The target is a ferredoxin from Bacillales, one of a family of small iron-sulfur proteins that carry electrons. The binder is an 88-residue minibinder: a short N-terminal loop followed by helices.

Target sequence: MPKYAIVNQDTCIACGNCEDVAPTIFELDEEGLAYVKVDQNEGVTPITEEKLEQLEEAQEECPTDSIIVAEQPFK

Starting binder sequence: PHRRRYRKLKRYKKELPEIIEIARKHRRKLIKELKNSDLSEKEKERLADRYEELAVDEVERLLDIDDELVEEIREIFRNAFMKLVRRQ

Modelled complex:
Amino acid sequence: MPKYAIVNQDTCIACGNCEDVAPTIFELDEEGLAYVKVDQNEGVTPITEEKLEQLEEAQEECPTDSIIVAEQPFK
Amino acid sequence: PHRRRYRKLKRYKKELPEIIEIARKHRRKLIKELKNSDLSEKEKERLADRYEELAVDEVERLLDIDDELVEEIREIFRNAFMKLVRRQ
């Protein structure tokens, strides 16, 4: 099953933990807010299978629960 | 789970929205000062330290939270503000 991800930047506290855990998935923008880099946080590109463990770890470790994972594109 | 860096914050769900707003306010002020000034790297780091202190002081003043959570919030704010000035 494909997985899609975005960061809710309204609740992101800019701690950078998700980039530390999953640097191939997340990056920080100019304001320090995390985003999913493959699709500029649009949530329309499946996360590859080899990255799913890191994605789930980053989601679990987010202190504000700002990482949203779905089995359908966000659009 | 080998790294559970921010577990204490999750216990304070009622306080979390205000903590996020305090962080967002000070982060935006820091960004404005960084854009409006010609600062050395050391001066930028001192500015980040200043905003960390202001944000933590505001959390401590406005919210009834314990010292262990305050220290976790300090780490979060320090990492956030220092990353802004260091261009991770």
């Amino acid at each position: 099953m494909p997985k899609y991800a975005i960061v809710n930047q309204d609740t992101c506290i800019a701690c950078g933990n998700c980039e530390d855990v999953a640097p191939t998935i997340f990056e920080l923008d100019e304001e320090g807010l995390a985003y999913v880099k493959v699709d500029q946080n649009e949530g329309v590109t499946p996360i590859t299978e080899e990255k799913l463990e890191q994605l789930e770890e980053a989601q679990e470790e987010c202190p504000t629960d700002s990482i949203i994972v779905a089995e359908q594109p966000f659009k | 789970p080998h790294r559970r860096r921010y577990r204490k914050l999750k216990r304070y769900k009622k306080e979390l929205p205000e903590i996020i707003e305090i962080a967002r306010k000070h982060r935006r002020k820091l960004i404005k000062e960084l854009k409006n000034s010609d600062l050395s790297e050391k001066e930028k780091e001192r500015l980040a330290d200043r905003y960390e202190e202001l944000a933590v002081d505001e959390v401590e003043r406005l919210l009834d939270i314990d010292d262990e959570l305050v220290e976790e919030i300090r780490e979060i704010f320090r990492n956030a503000f220092m990353k802004l000035v260091r261009r991770q």

No complex here was measured: the structures are computed, and every statement about binding strength is a prediction that rests on how a modeled interface was scored.

In the starting model, the binder's loop and helices 1, 2 and 4 faced the target. Loop residue Arg5 hydrogen-bonded to target Asn17 and formed a salt bridge with target Asp20, while Tyr6 lay against target Cys15, Asn17 and Pro63. From helix 1, Lys10 formed a salt bridge with target Asp65, rested on target Pro63, and hydrogen-bonded to the backbone of target Glu60 and Cys62. Helix 2 placed Leu16 on target Thr64, Ile20 on target Thr11 and Thr64, Ile31 on target Glu31, and Arg27 on target Ala14, with an Arg27 hydrogen bond to the backbone of target Glu31. Helix 4 set Ile76 against target Ile13, Ala80 against target Ala14, Lys83 against target Gly16, and Leu84 against target Glu31.

Each step below tested one or two replacements on the best design so far, called the reference. Each heading names the replacements, so a guess can be made before reading on.

### Step 1: A80Y

There was reason to expect that A80Y would make binding to the target weaker. In the reference, Ala80 on helix 4 sat against target Ala14, a meeting of two small side chains. With Tyr80 the model settled on no reliable placement, so no new contacts can be described. Tyrosine is far larger than alanine, and the likely problem was bulk. The reference stayed unchanged.

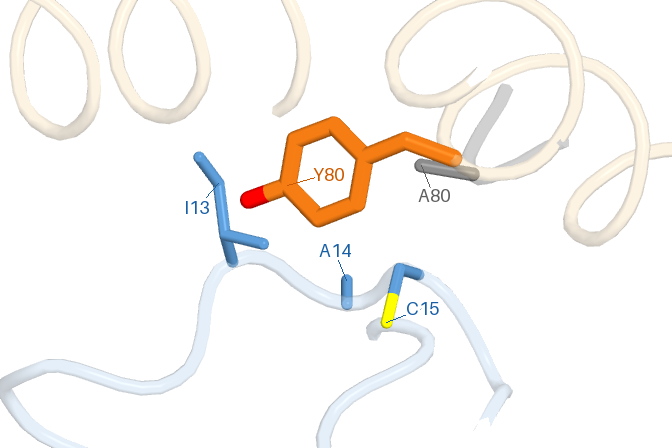
Close-up of A80Y laid onto the earlier design's pose, with the old side chain in gray, the new one in orange, and target residues Ile13, Ala14 and Cys15 in blue. Each close-up shows one of several predicted models, with close polar atoms joined by dashes; the description keeps to bonds found in a majority of the models.

### Step 2: H2K and Y6L

The interaction made by the variant with H2K and Y6L was predicted to lose strength against the reference. Both positions are in the N-terminal loop. Residue 2 had no lasting contact with the target before or after. Tyr6 had covered target Cys15, Asn17 and Pro63; Leu6 kept the first two but lost the proline. Binder Arg24 gained a hydrogen bond to the backbone of target Cys12, which evidently did not compensate. Losing an aromatic ring beside proline may have mattered, though the pair was not separated. Neither replacement was kept.

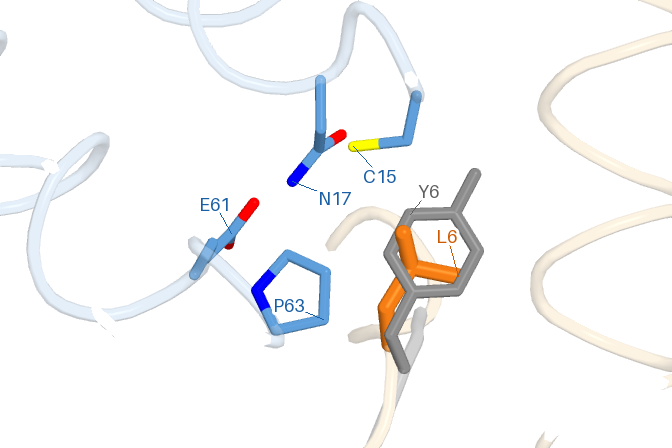
Close-up of Y6L, with target residues Cys15, Asn17, Glu61 and Pro63.

### Step 3: I20K and A23W

I20K with A23W — predicted call: much worse. Both residues are on helix 2. Ile20 had rested on target Thr11 and Thr64, while Ala23 only grazed target Ile13. The variant gave no dependable pose. A charged lysine in place of a greasy isoleucine, and a bulky tryptophan in place of a small alanine, are both plausible causes, and the step cannot tell them apart. The reference stood.

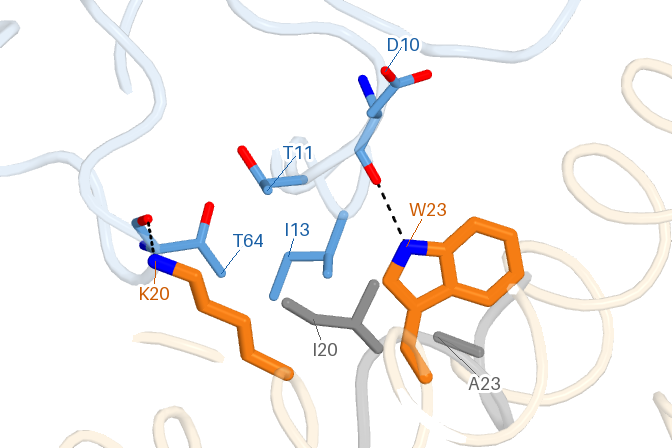
Close-up of I20K and A23W, with target residues Asp10, Thr11, Ile13 and Thr64.

### Step 4: R27K and I76V

In the event of R27K together with I76V, affinity for the target would probably decrease. Lys27, on helix 2, still touched target Ala14 and kept the hydrogen bond to the backbone of target Glu31, now also lying against that residue. Val76, on helix 4, touched target Ile13 and added Pro63. Elsewhere, binder Arg5 gained a salt bridge with target Glu61, Tyr6 a hydrogen bond to target Asn17, and Leu9 a contact with target Pro63. The contact list therefore does not explain the weaker prediction. Both replacements were dropped.

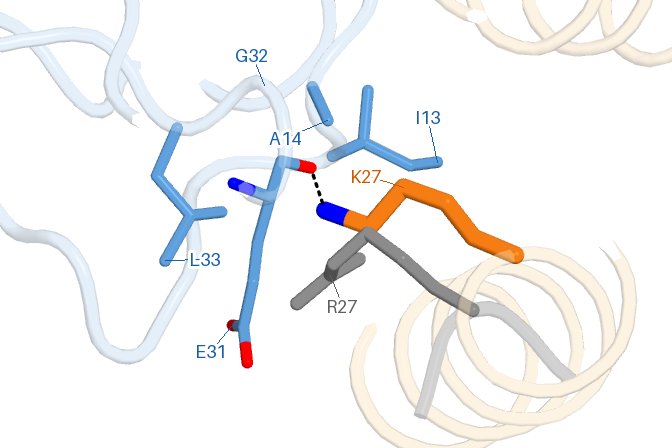
Close-up of R27K, with target residues Ile13, Ala14, Glu31, Gly32 and Leu33.

### Step 5: L9F and R27G

There was reason to expect that L9F and R27G together would make binding to the target weaker. Leu9, on helix 1, had only brushed target Pro63, whereas Phe9 lay firmly against it. Gly27 has no side chain, so the contact with target Ala14 and the hydrogen bond to the backbone of target Glu31 both disappeared. Binder Arg5 also came to rest on target Glu61. Loss of the arginine probably outweighed the gain at position 9, but the two were tested only together. The reference was retained.

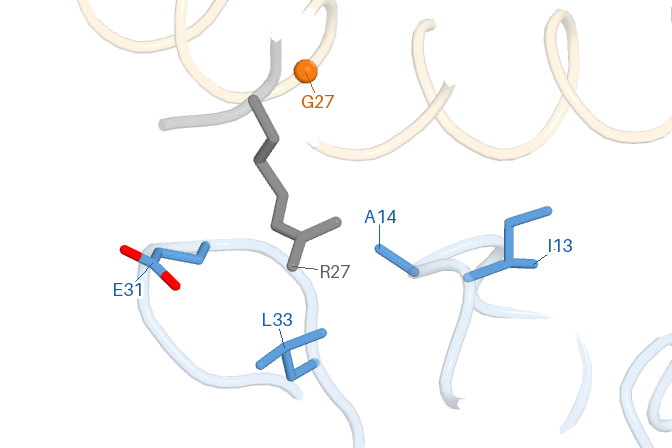
Close-up of R27G, with target residues Ile13, Ala14, Glu31 and Leu33.

### Step 6: L16Y and A80Y

The interaction made by the variant with L16Y and A80Y was predicted to lose a great deal of strength against the reference. Leu16, on helix 2, had covered target Thr64, and Ala80 had covered target Ala14. Neither tyrosine could be placed reliably. Bulk at position 80 is again a reasonable suspicion, since A80Y alone was also predicted to weaken binding; the share due to L16Y is unknown. Nothing was carried forward.

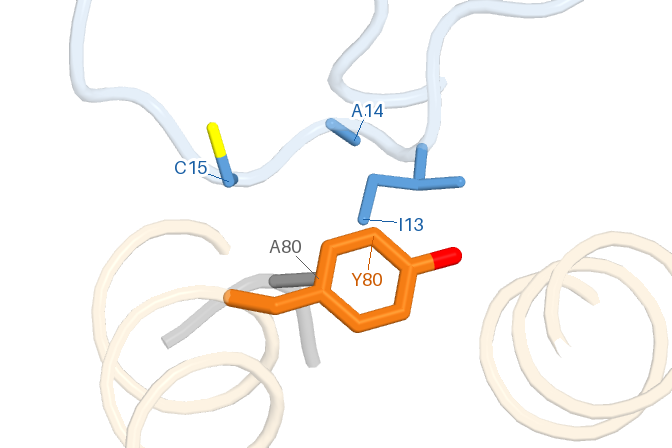
Close-up of A80Y as modeled in this pair, with target residues Ile13, Ala14 and Cys15.

### Step 7: L9E

L9E — predicted call: no difference. Leu9 had made only a marginal contact with target Pro63, and Glu9 made no lasting one. Around it, binder Tyr6 lost its contact with target Pro63, while Tyr12 gained a hydrogen bond to that residue's backbone and Arg24 gained one to the backbone of target Cys12. These losses and gains may have roughly balanced. With no predicted benefit, the reference kept Leu9.

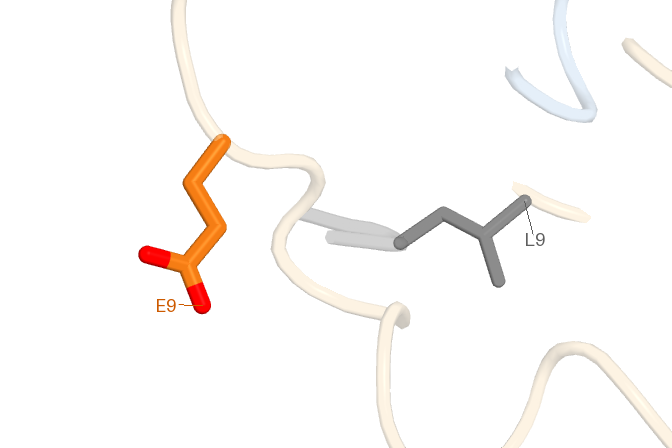
Close-up of L9E with the old binder laid onto the new pose; no target residue is close enough to be drawn.

### Step 8: I20H and R27Y

In the event of I20H with R27Y, affinity for the target would probably decrease sharply. Ile20 had rested on target Thr11 and Thr64; Arg27 had touched target Ala14 and hydrogen-bonded to the backbone of target Glu31. Neither new side chain had a trustworthy position. The pair gave up a greasy side chain and a positive charge at once, and either loss could be responsible. The reference did not change.

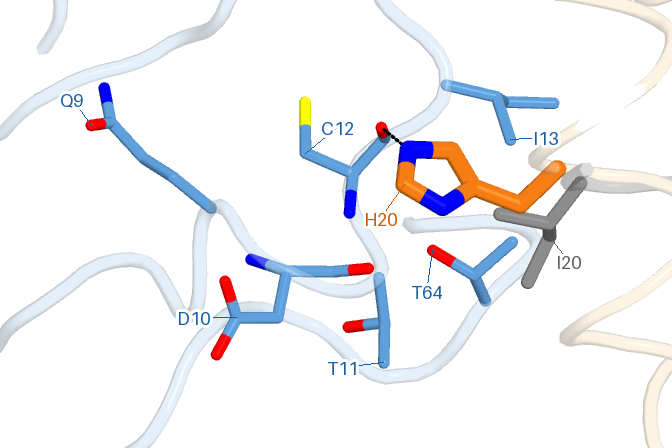
Close-up of I20H, with target residues Gln9, Asp10, Thr11, Cys12, Ile13 and Thr64.

### Step 9: K83Y

There was reason to expect that K83Y would make binding to the target stronger. Lys83, on helix 4, had rested only on target Gly16. Tyr83 instead lay against target Leu28 and Gly32 and hydrogen-bonded to the backbone of target Leu28 and Asp29. Tyrosine can pair a greasy ring with a polar hydroxyl, which probably suits this strand. In the same model, binder Arg4 formed a salt bridge with target Glu61, Leu9 settled on target Pro63, and Ile76 reached target Cys15. K83Y was carried forward into a new reference.

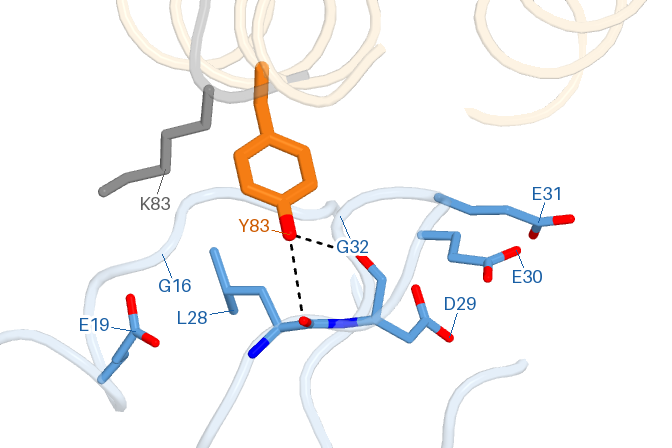
Close-up of K83Y, with target residues Gly16, Glu19, Leu28, Asp29, Glu30, Glu31 and Gly32.

### Step 10: L9A

The interaction made by the L9A variant was predicted to lose a great deal of strength against the reference. Leu9 now had a proper contact with target Pro63, but no reliable pose emerged for Ala9. Lost greasy surface is a tempting explanation, yet L9E had been predicted neutral on the earlier reference, so the contacts do not settle the matter. Leu9 stayed.

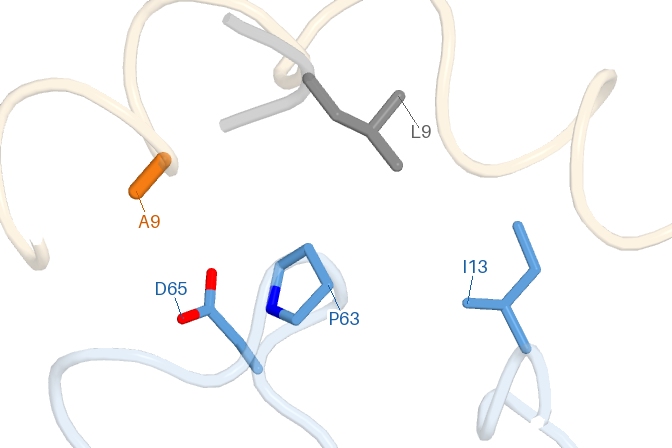
Close-up of L9A laid onto the earlier design's pose, with target residues Ile13, Pro63 and Asp65.

### Step 11: I76F and L84Y

I76F with L84Y — predicted call: much worse. Both residues are on helix 4, where Ile76 had covered target Ile13 and Cys15 and Leu84 had lain against target Glu31. Neither aromatic replacement could be placed with confidence. Two larger rings on one helix may have been too bulky for the space, but which one did the harm is unresolved. The reference was untouched.

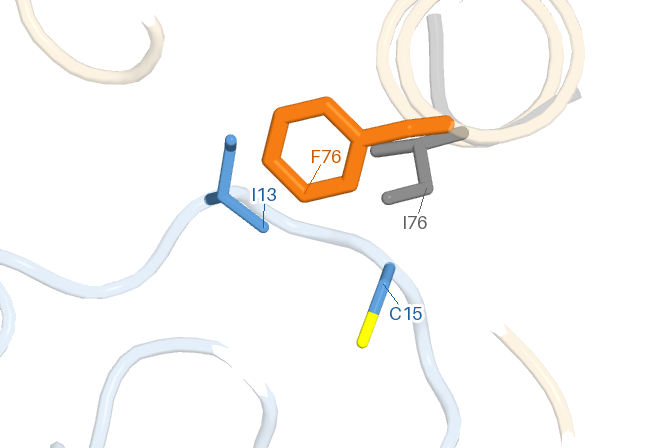
Close-up of I76F laid onto the earlier design's pose, with target residues Ile13 and Cys15.

### Step 12: A23N and E41R

In the event of A23N with E41R, affinity for the target would probably increase. Asn23, on helix 2, kept the contact with target Ile13 that Ala23 had made. Residue 41, on helix 3, had no lasting target contact before or after, and the salt bridge between binder Arg4 and target Glu61 was lost. The contacts do not explain the gain, and it cannot be divided between the two. Both replacements joined K83Y in the reference.

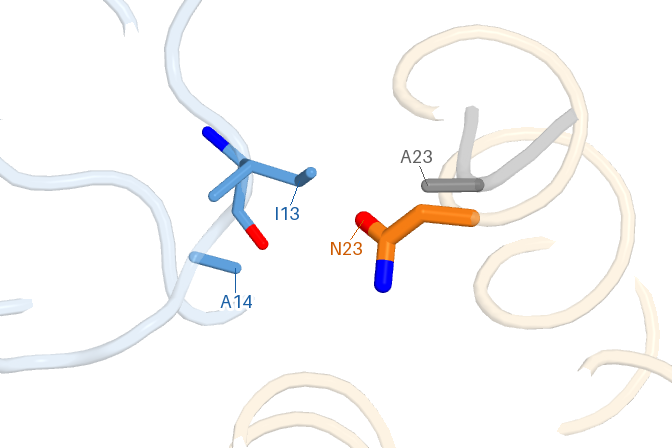
Close-up of A23N, with target residues Ile13 and Ala14.

### Step 13: R3H and D64I

There was reason to expect that R3H and D64I together would make binding to the target stronger. Both positions are in loops. Residue 3 only skimmed target Glu61 before and after, and residue 64 had no steady contact in either model. Here too the interface offers no explanation, and neither replacement can claim the credit. Both were carried forward.

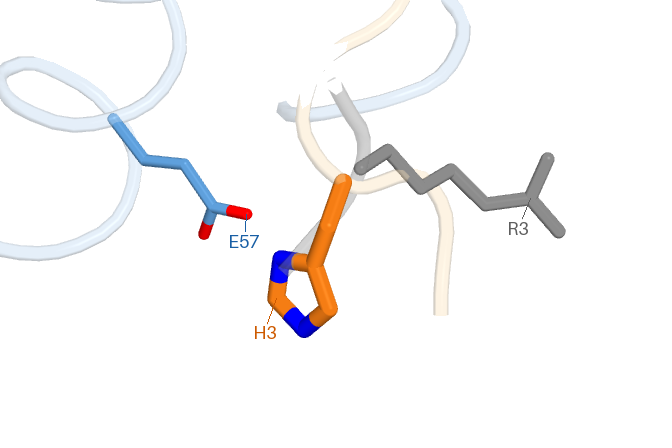
Close-up of R3H, with target residue Glu57.

### Step 14: D66P

The interaction made by the D66P variant was predicted to keep the strength of the reference. Residue 66 is in a loop away from the target and made no lasting contact either way. Binder Lys13 gained a salt bridge with target Asp65, without a predicted benefit. Asp66 was retained.

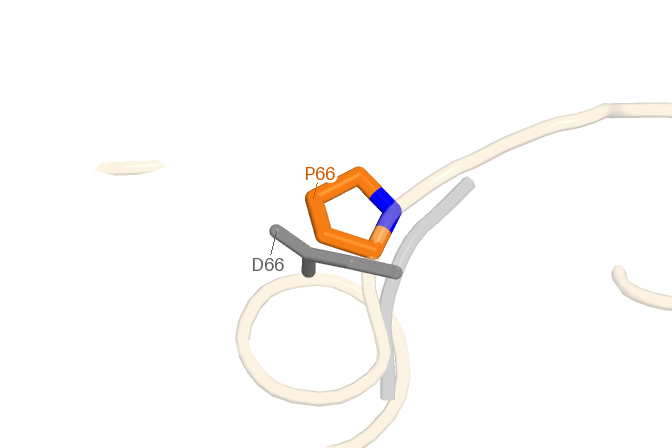
Close-up of D66P; no target residue is close enough to be drawn.

### Step 15: L16F and L84I

L16F with L84I — predicted call: worse. Phe16 still covered target Thr64, but Ile84 made only a faint contact with target Glu31, where Leu84 had rested securely. Binder Leu9 also lost target Pro63. Against this, Lys13 gained a salt bridge with target Asp65, Arg28 one with target Glu31, and Ile76 a contact with target Pro63. The weakened greasy contacts may have counted for more than the added charge pairs. Neither replacement was kept.

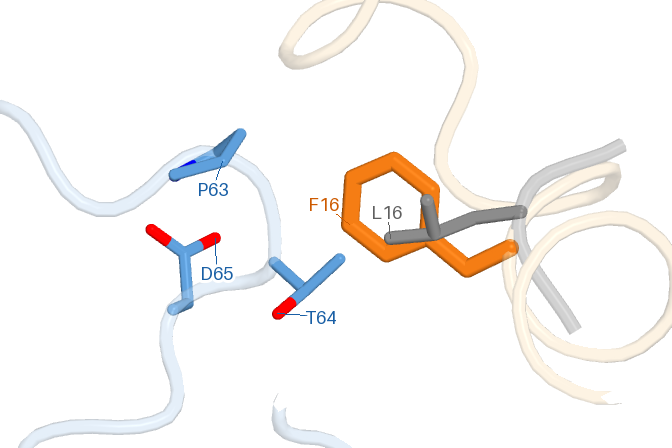
Close-up of L16F, with target residues Pro63, Thr64 and Asp65.

### Step 16: R27K

In the event of R27K, affinity for the target would probably decrease sharply. Tested alone this time, Lys27 kept the hydrogen bond to the backbone of target Glu31 and lay against that residue, but lost target Ala14. Both side chains are positively charged, so charge alone was evidently not enough; arginine's larger head group may suit this spot better. Arg27 remained.

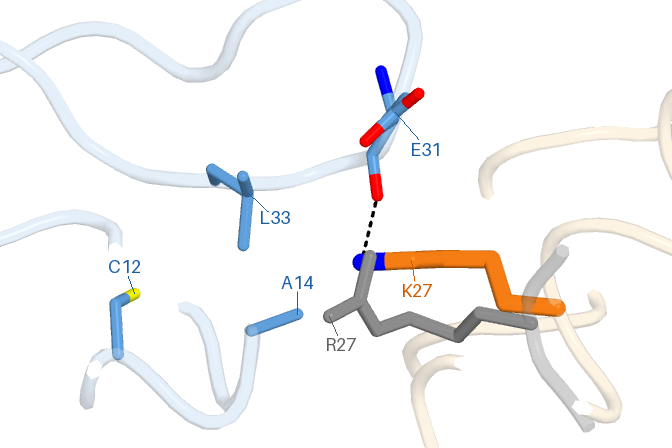
Close-up of R27K, with target residues Cys12, Ala14, Glu31 and Leu33.

### Step 17: L16R and Y83K

There was reason to expect that L16R with Y83K would make binding to the target weaker. Arg16 stayed on target Thr64, hydrogen-bonded to its backbone, and added a salt bridge with target Asp65. Lys83 returned to target Gly16 and formed salt bridges with target Glu19 and Asp20, but gave up Tyr83's contacts with target Leu28, Asp29 and Gly32. Elsewhere, Ile20 gained target Ile13, Arg87 gained a hydrogen bond to the backbone of target Leu28, and Ile76 exchanged target Cys15 for Pro63. Arg5 lost its salt bridge with target Asp20, and Tyr6 lost target Cys15. Losing the tyrosine probably contributed, in line with step 9. The reference stayed as it was.

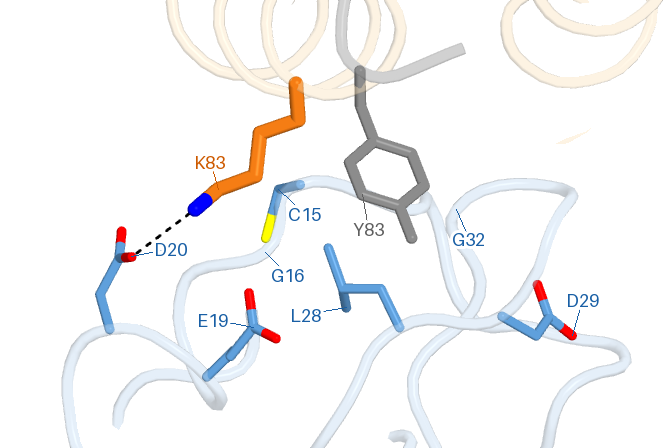
Close-up of Y83K, with target residues Cys15, Gly16, Glu19, Asp20, Leu28, Asp29 and Gly32.

### Step 18: E75D

The interaction made by the E75D variant was predicted to keep the strength of the reference. Residue 75, on helix 4, had no lasting target contact with either side chain, and the replacement preserved its negative charge. Binder Lys13 gained a salt bridge with target Asp65, while Arg5 lost its contact with target Asn17. Glu75 was retained.

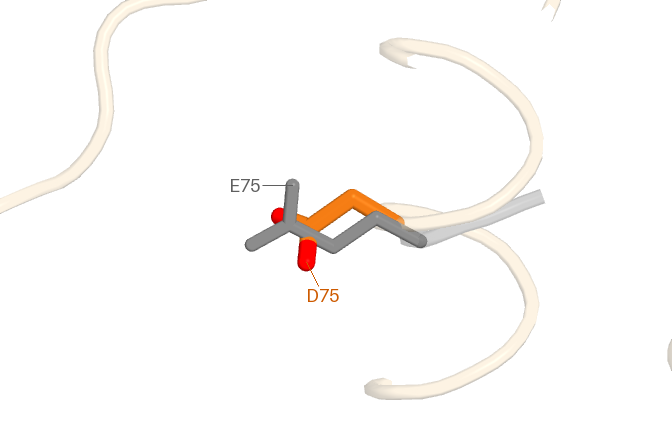
Close-up of E75D; no target residue is close enough to be drawn.

### Step 19: K10R and I19N

K10R with I19N — predicted call: much worse. Lys10, on helix 1, had joined a salt bridge to target Asp65, contact with target Pro63, and hydrogen bonds to the backbone of target Glu60 and Cys62. Ile19, on helix 2, had only skimmed target Ile13. No reliable pose was found. K10R kept the positive charge, while I19N put a polar group in place of a greasy one; the step does not show which was harmful. Neither was adopted.

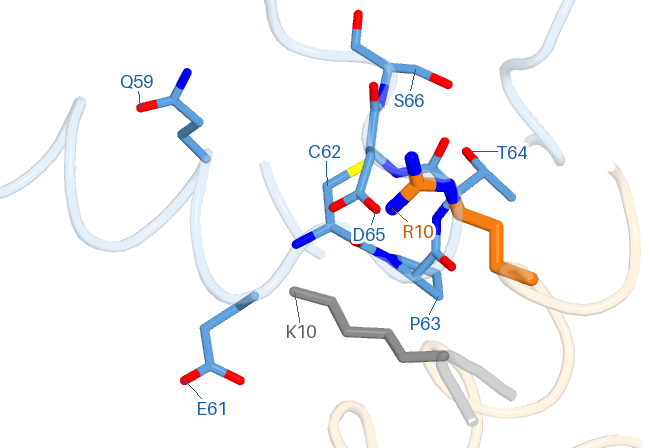
Close-up of K10R laid onto the earlier design's pose, with target residues Gln59, Glu61, Cys62, Pro63, Thr64, Asp65 and Ser66.

### The final design

The best design was the reference from step 13, carrying R3H, A23N, E41R, D64I and K83Y. It was predicted to bind much more strongly than the starting design, with a confidently modeled interface.

Final binder sequence: PHHRRYRKLKRYKKELPEIIEINRKHRRKLIKELKNSDLSRKEKERLADRYEELAVDEVERLLIIDDELVEEIREIFRNAFMYLVRRQ

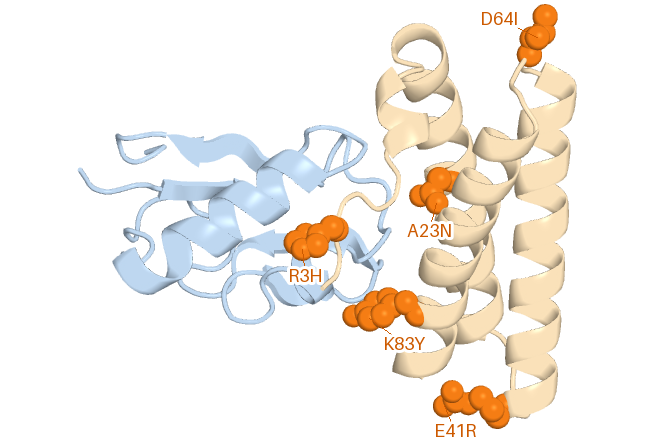
The whole final complex, with the target in pale blue, the binder in pale orange, and the side chains that differ from the start as orange spheres.

### What this target wants from a binder

The predictions favor a greasy core edged with positive charge. Leu16, Ile20, Ile76 and Leu84 cover target Thr11, Ile13, Cys15, Glu31 and Thr64. Every replacement tried at these four positions came in a pair predicted to be weaker, so keeping them is sensible, though none was tested alone. Tyr6 belongs with them on similar, equally shared evidence.

Position 83 favors tyrosine, which reaches target Leu28, Asp29 and Gly32; this is the clearest gain, because K83Y was tested alone. Position 27 favors arginine, and lysine is a poor substitute despite its matching charge. Position 80 needs a small residue against target Ala14, so tyrosine is best avoided. At position 9, leucine is the safe choice: alanine was predicted to be much weaker, although glutamate had been neutral on an earlier reference.

Lys10 and Arg5 address the target's acidic residues Asp65 and Asp20. Their contacts make them worth keeping, but Lys10 was changed only alongside Ile19, and Arg5 was never replaced.

Finally, A23N with E41R, and R3H with D64I, were predicted to help for reasons the contacts do not reveal. They are best treated as pairs, not as general rules. More contacts did not always mean a stronger prediction, so a new salt bridge alone is weak evidence of improvement.